Interviewer: An arginine on a strand of our target, the Co2+/Mg2+ efflux protein ApaG from Thermaceae, offers a positive charge amid aromatic and aliphatic side chains. The binder is a nanobody, and numbering runs sequentially along each chain.

Target: MPIRNDIHVKVEVVYAQAHSRPGQHVFVYFITLENQGHETVQLLRREWFIQDGWGGVVHVEGEGVVGEKPILEPGQLYRYNSFCPLAHPPGLMWGFYTFQNMLGALFRVEIPAFALRLPDAHRTLN

Starting binder: QVQLVESGGGLVQPGGSLRLSCAASGFFLELYSVYWVRQAPGKGPEWLSHMTPLDSEKKYTDSVKGRFTISRDNAKNTLYLQMNSLKPDDTAVYYCVAISDYSPDNKYWGQGTQVTVSS

Computed backbone of the complex, before any changes:
Amino acid sequence: MPIRNDIHVKVEVVYAQAHSRPGQHVFVYFITLENQGHETVQLLRREWFIQDGWGGVVHVEGEGVVGEKPILEPGQLYRYNSFCPLAHPPGLMWGFYTFQNMLGALFRVEIPAFALRLPDAHRTLN
Amino acid sequence: QVQLVESGGGLVQPGGSLRLSCAASGFFLELYSVYWVRQAPGKGPEWLSHMTPLDSEKKYTDSVKGRFTISRDNAKNTLYLQMNSLKPDDTAVYYCVAISDYSPDNKYWGQGTQVTVSS
Repeated sequence: MPIRNDIHVKVEVVYAQAHSRPGQHVFVYFITLENQGHETVQLLRREWFIQDGWGGVVHVEGEGVVGEKPILEPGQLYRYNSFCPLAHPPGLMWGFYTFQNMLGALFRVEIPAFALRLPDAHRTLN
Repeated sequence: QVQLVESGGGLVQPGGSLRLSCAASGFFLELYSVYWVRQAPGKGPEWLSHMTPLDSEKKYTDSVKGRFTISRDNAKNTLYLQMNSLKPDDTAVYYCVAISDYSPDNKYWGQGTQVTVSS
């Protein structure tokens, strides 16, 4: 399955202190997808790799994103957000989307790695 | 234990109103994408309305737009569906669904509540 770079992926991450507790830190990630290509495409699947501060890696995959399979026309943006619980920050998260064009051809788009890091004011030095 | 519990269904005359509730326990509903879904006898599921986490964007399918309103009370960890101008075609079991990207196992369904619109 080929990898394409004409679907731009932007990720922003925040720490959700109100939903976090010791041993379960919640990070909310905000995704913006932009079709910078010349053809209409549909997002079909997502794949995530999540590494915590102890080195363990969790692999998640499934259909769509947050229950949607968005269709992006050339120049169109799509935004969604979800969360990741993490036992041992800092962590790292990366992955792939699988898209389909109007002819049924499948391709993957890389999700750039982003850090899951506690805010400096929250971090306790021991 | 994670749970979603719907309530507020019942028998109502055409043109009437109902408010459905979906109480969540064991997780923070506001972090999830939440949906109302209905299933009428002999039909496949119809995804009626969607509310995004934190951003509070609301979406509706054409069959209910203008008649149904989705909302969420984060302090009560509860999702609502206000249903107005009910029609016999709205007769179905109504479910709430909470979905995240984190895991395929993070899709939670309630047990459903029956709505019957009949003279």

Designer: That arginine is the target's R46. All structures and binding effects here are inferred by computation, not observed.

Interviewer: Would F28L, in CDR1, be a step backward?

Designer: Yes, predicted binding worsens. The binder's F28 rests against H19 on a target helix, and with leucine the complex has no reliable placement. A flat ring probably suits that histidine better.

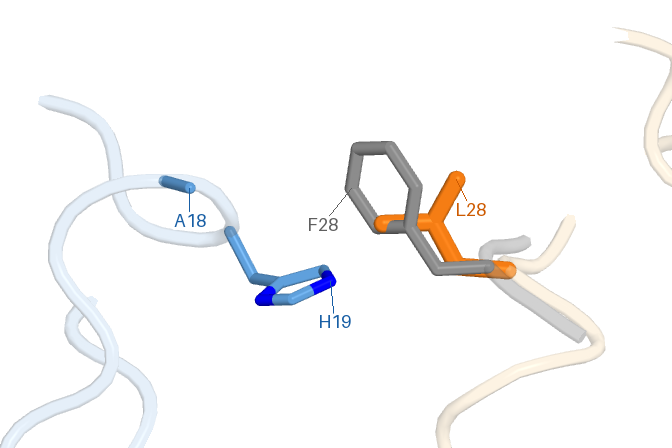
F28L near the target's A18 and H19, with the old side chain gray, the new one orange and target residues blue. Here and below, any dashes link polar atoms that lie close in one sampled model; only those that persist from model to model count as bonds in the text.

Interviewer: Should Y35T+D101Q go into affinity maturation?

Designer: No, it is predicted to undermine binding severely. The binder's Y35, in CDR1, hydrogen-bonds to the target's E68 and V66 backbone. Its D101, in CDR3, forms a salt bridge with R46 amid several hydrogen bonds. The variant cannot be placed confidently, and either lost reach or lost charge could be responsible.

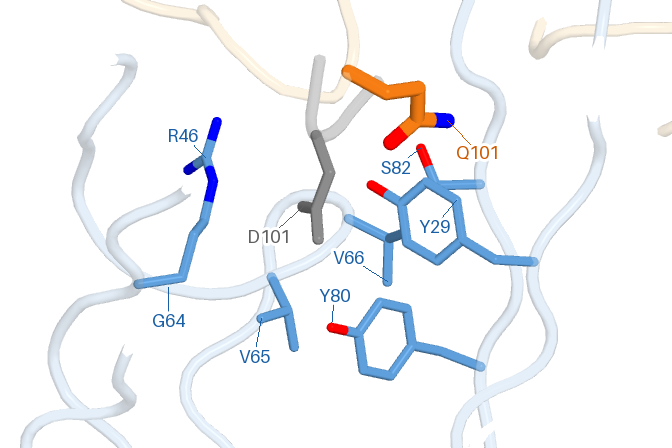
D101Q with the target's Y29, R46, V66, Y80 and S82.

Interviewer: Does Y102L+S103R, in CDR3, make a better or a worse binder?

Designer: Neither; predicted binding stays comparable. Leucine keeps tyrosine's packing on the target's I50 and C84, trading P85 for W48 and M93. Position 103 goes from grazing the target to a backbone hydrogen bond with R46, which needs no arginine side chain.

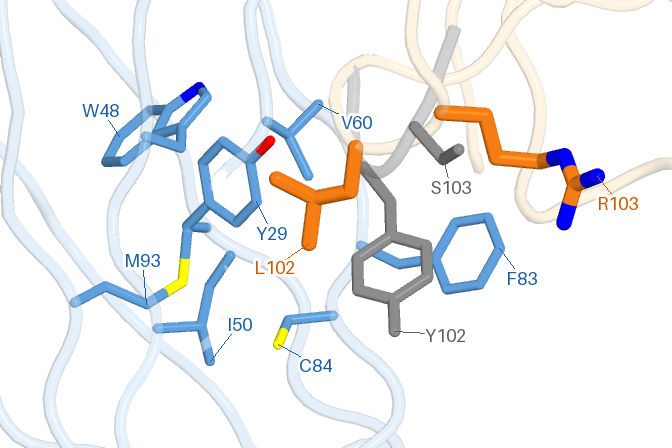
Y102L+S103R with the target's W48, I50, V60, C84 and M93.

Interviewer: What would you expect from E30D+Y102L?

Designer: Stronger binding, probably, so this becomes the parent sequence. The shorter acid in CDR1 keeps its hydrogen bond and packing with the target's H19, while L102 lies against hydrophobic W48, I50 and C84. The binder's L31 also gains contact with V26, and its D101 with Y29. Since Y102L brings no gain alongside S103R, E30D may matter, but neither is isolated.

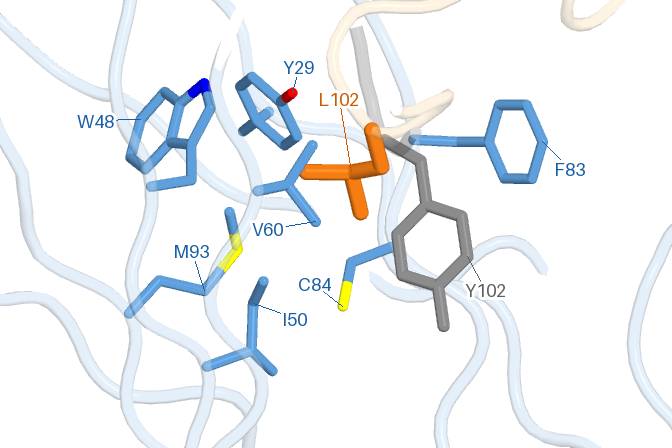
Y102L with the target's W48, I50 and C84.

Interviewer: Does S100G+S103R represent an improvement?

Designer: No, a predicted regression. Glycine gives up serine's packing on the target's F83, and position 103 loses the backbone bond to R46 it has in this parent. The binder's D101 also stops packing against Y80. Glycine may loosen CDR3, though arginine could share the blame.

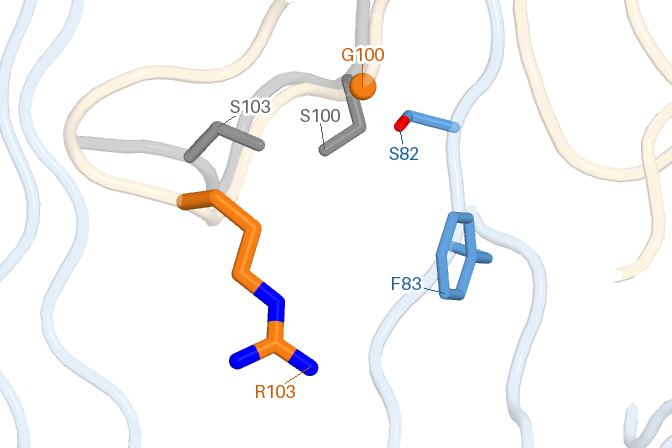
S100G+S103R with the target's S82 and F83.

Interviewer: Would L31E set the binder back?

Designer: Yes, modelled binding worsens sharply. The binder's L31 nestles among the target's H19, V26 and F83, and glutamate leaves no dependable binding arrangement. Burying a charge on this largely nonpolar patch is probably costly.

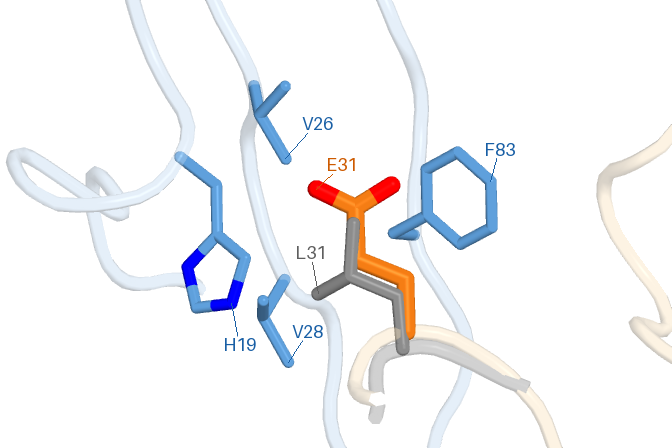
L31E laid onto the earlier design's pose, with the target's H19, V26, V28 and F83.

Interviewer: Is D30Q worth including in maturation?

Designer: No, predicted binding falls steeply. Aspartate hydrogen-bonds to the target's H19 and packs against it, whereas glutamine hardly reaches it. Glutamate, about as long as glutamine, makes both contacts, so the acidic group seems to be what counts.

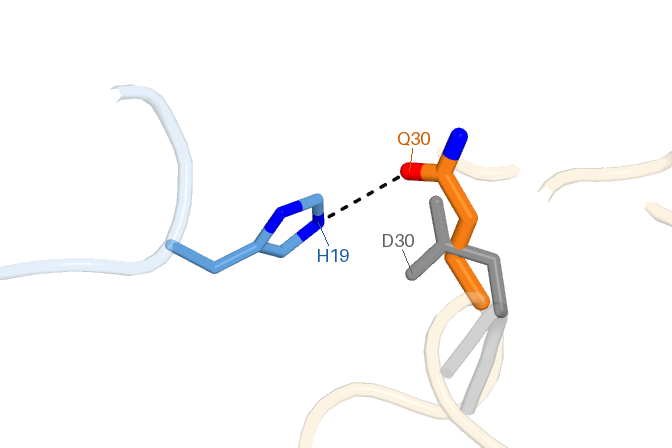
D30Q with the target's H19.

Interviewer: Is the binder better or worse with S33H?

Designer: Better, by prediction, and the substitution joins the parent sequence. This CDR1 serine only brushes V66 on a target loop. Histidine packs against it and hydrogen-bonds to the backbone of the target's N81, so its larger, polar ring plausibly fills unused space.

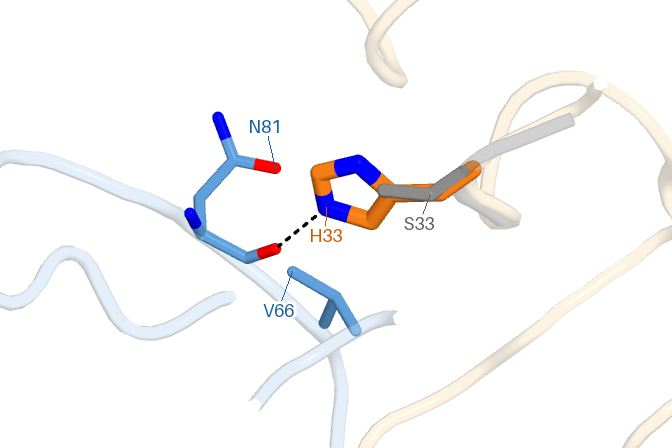
S33H with the target's V66 and N81.

Interviewer: What do you expect of L31V+D101E?

Designer: Much weaker binding, most likely. In the parent sequence, L31 covers its nonpolar patch, while D101 pairs with the target's R46 and hydrogen-bonds to Y29, W48 and Y80. The variant finds no convincing placement. Valine may be too short or glutamate too long; this trial cannot separate them.

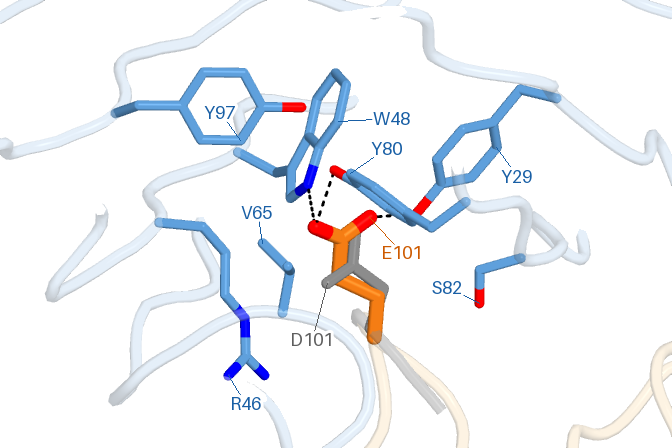
D101E with the target's Y29, R46, W48, Y80 and S82.

Interviewer: Does D105G improve binding?

Designer: No, it is predicted to be neither better nor worse, so the parent sequence stays. Neither residue at this CDR3 position has lasting contact with the target.

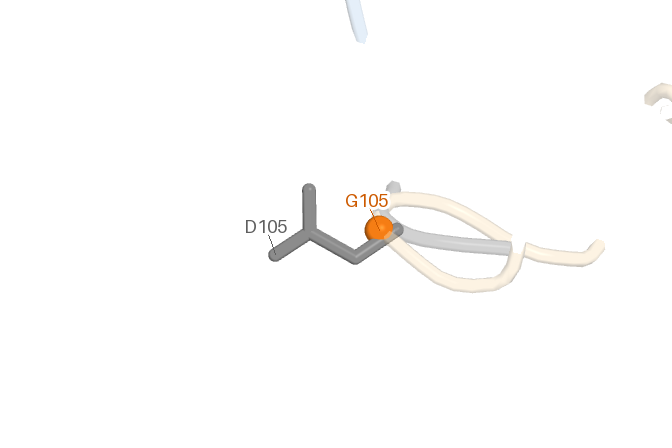
D105G, with no target residue close enough to be drawn.

Interviewer: Would D101T+L102M be a step backward?

Designer: Yes, a large one in the predictions, with no trustworthy placement. Threonine cannot supply the salt bridge to the target's R46. Methionine, though hydrophobic, is more flexible than the leucine seated on W48, I50, C84 and M93. I suspect the lost charge, but both change together.

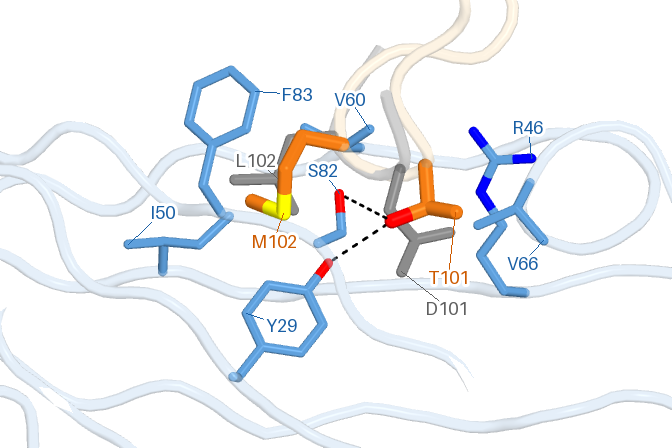
D101T+L102M with the target's Y29, R46, I50, V60 and S82.

Interviewer: Should P53A+S56G, in CDR2, go into maturation?

Designer: Yes, it is predicted to boost binding, and both enter the parent sequence. Alanine only skims the target's N81, where proline packs, and position 56 makes no steady contact either way. The binder's D101 shifts its packing from V66 to R46. These contacts don't readily explain the gain; CDR2 may settle more easily with its backbone freed.

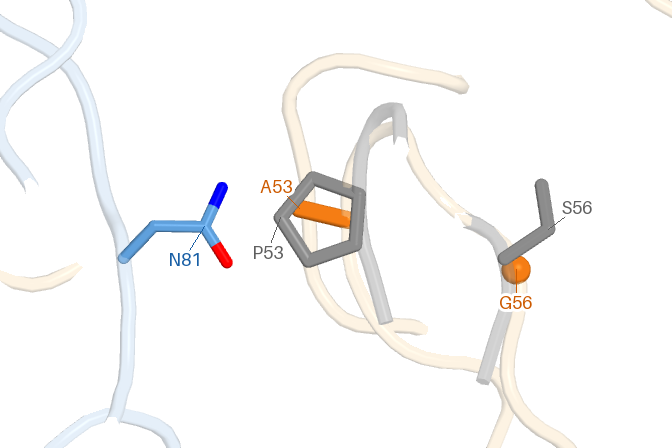
P53A+S56G with the target's N81.

Interviewer: Does S103G make a better or a worse binder?

Designer: Neither; computed binding is comparable, and serine stays. Both residues merely graze the target's V60, so the hydroxyl appears dispensable.

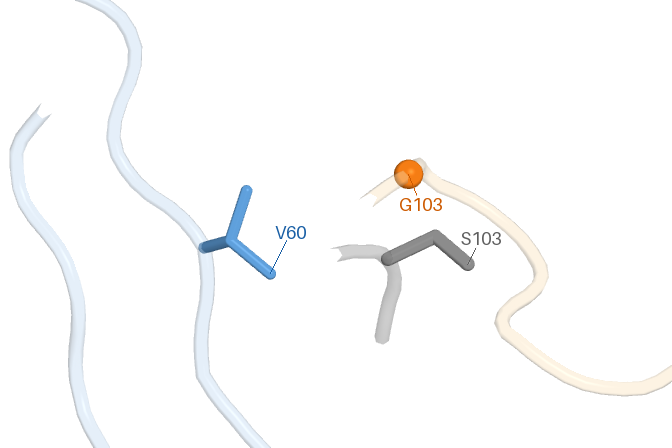
S103G with the target's V60.

Interviewer: What would you expect from Y35F+D101Q?

Designer: Far weaker binding, probably. Without tyrosine's hydroxyl, position 35 loses its bond to the target's V66 backbone. Glutamine bonds to that backbone and keeps a backbone bond to R46, but forfeits the salt bridge and the bonds to Y29, W48 and Y80. The binder's H50, I99 and S100 also lose contacts with E68, G67 and F83, respectively. The damage is widespread, and either substitution could contribute.

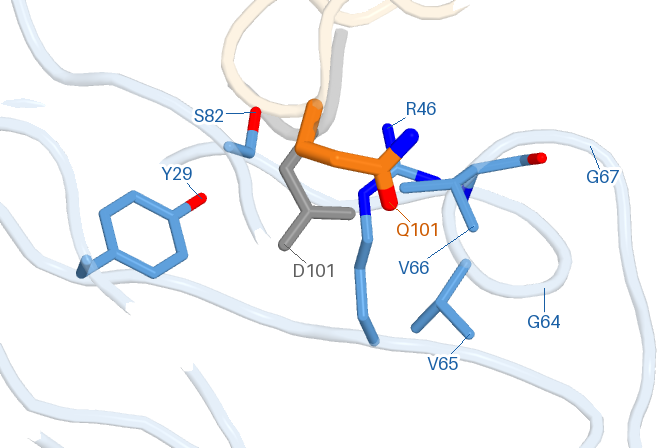
D101Q with the target's Y29, R46, V65, V66 and S82.

Interviewer: Is L31V alone an improvement?

Designer: No, a large predicted regression. Valine still meets the target's H19 and F83 but loses V26, suggesting that leucine's reach matters as well as its nonpolar character. This substitution could account for the L31V+D101E result by itself, leaving glutamate at 101 unresolved.

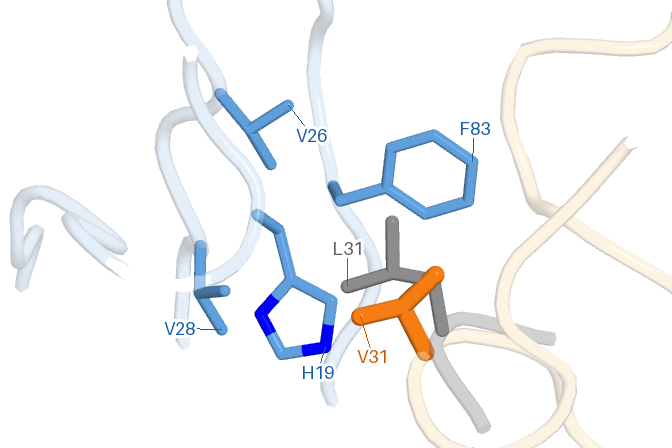
L31V with the target's H19, V26, V28 and F83.

Interviewer: Would D55G+S103D be a step backward?

Designer: No, more like standing still in the predictions, and neither is kept. Position 55, in CDR2, has no persistent target contact before or after. Aspartate at 103 replaces a glancing touch on the target's V60 with a backbone bond to R46, without evident net benefit.

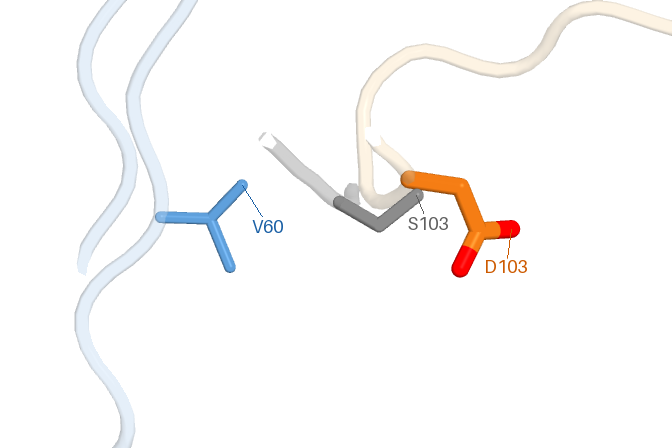
D55G+S103D with the target's V60.

Interviewer: Which design comes out best overall?

Designer: The one carrying E30D+S33H+P53A+S56G+Y102L. It is predicted to bind far better than the starting nanobody, with a confidently modelled interface.

Final binder: QVQLVESGGGLVQPGGSLRLSCAASGFFLDLYHVYWVRQAPGKGPEWLSHMTALDGEKKYTDSVKGRFTISRDNAKNTLYLQMNSLKPDDTAVYYCVAISDLSPDNKYWGQGTQVTVSS

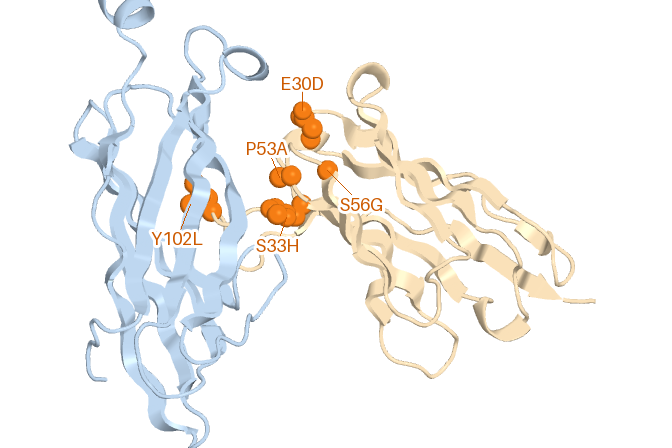
The final complex, with the target pale blue, the binder pale orange and side chains that differ from the start as orange spheres.

Interviewer: So what does this target want from a binder?

Designer: In CDR1, the predictions favor an aromatic ring at 28 and an acid at 30 against the target's H19, leucine at 31 reaching V26 and F83, and histidine at 33 spanning V66 and N81. In CDR3, they favor aspartate at 101, paired with R46 and bonded to Y29, W48 and Y80, beside a hydrophobic residue such as leucine at 102 over W48, I50 and C84.

The best design also keeps the binder's Y35 bonded to the V66 backbone and S100 against F83, while its H50 and K59 engage the target's E68. Every variant replacing Y35, S100 or D101 fares worse, though none of these is changed alone. Alanine at 53 and glycine at 56 are favored as a pair, and positions 55, 103 and 105 look comparatively tolerant. The predictions argue most clearly against swapping the ring at 28 for leucine, neutralizing 30, and shortening or charging 31.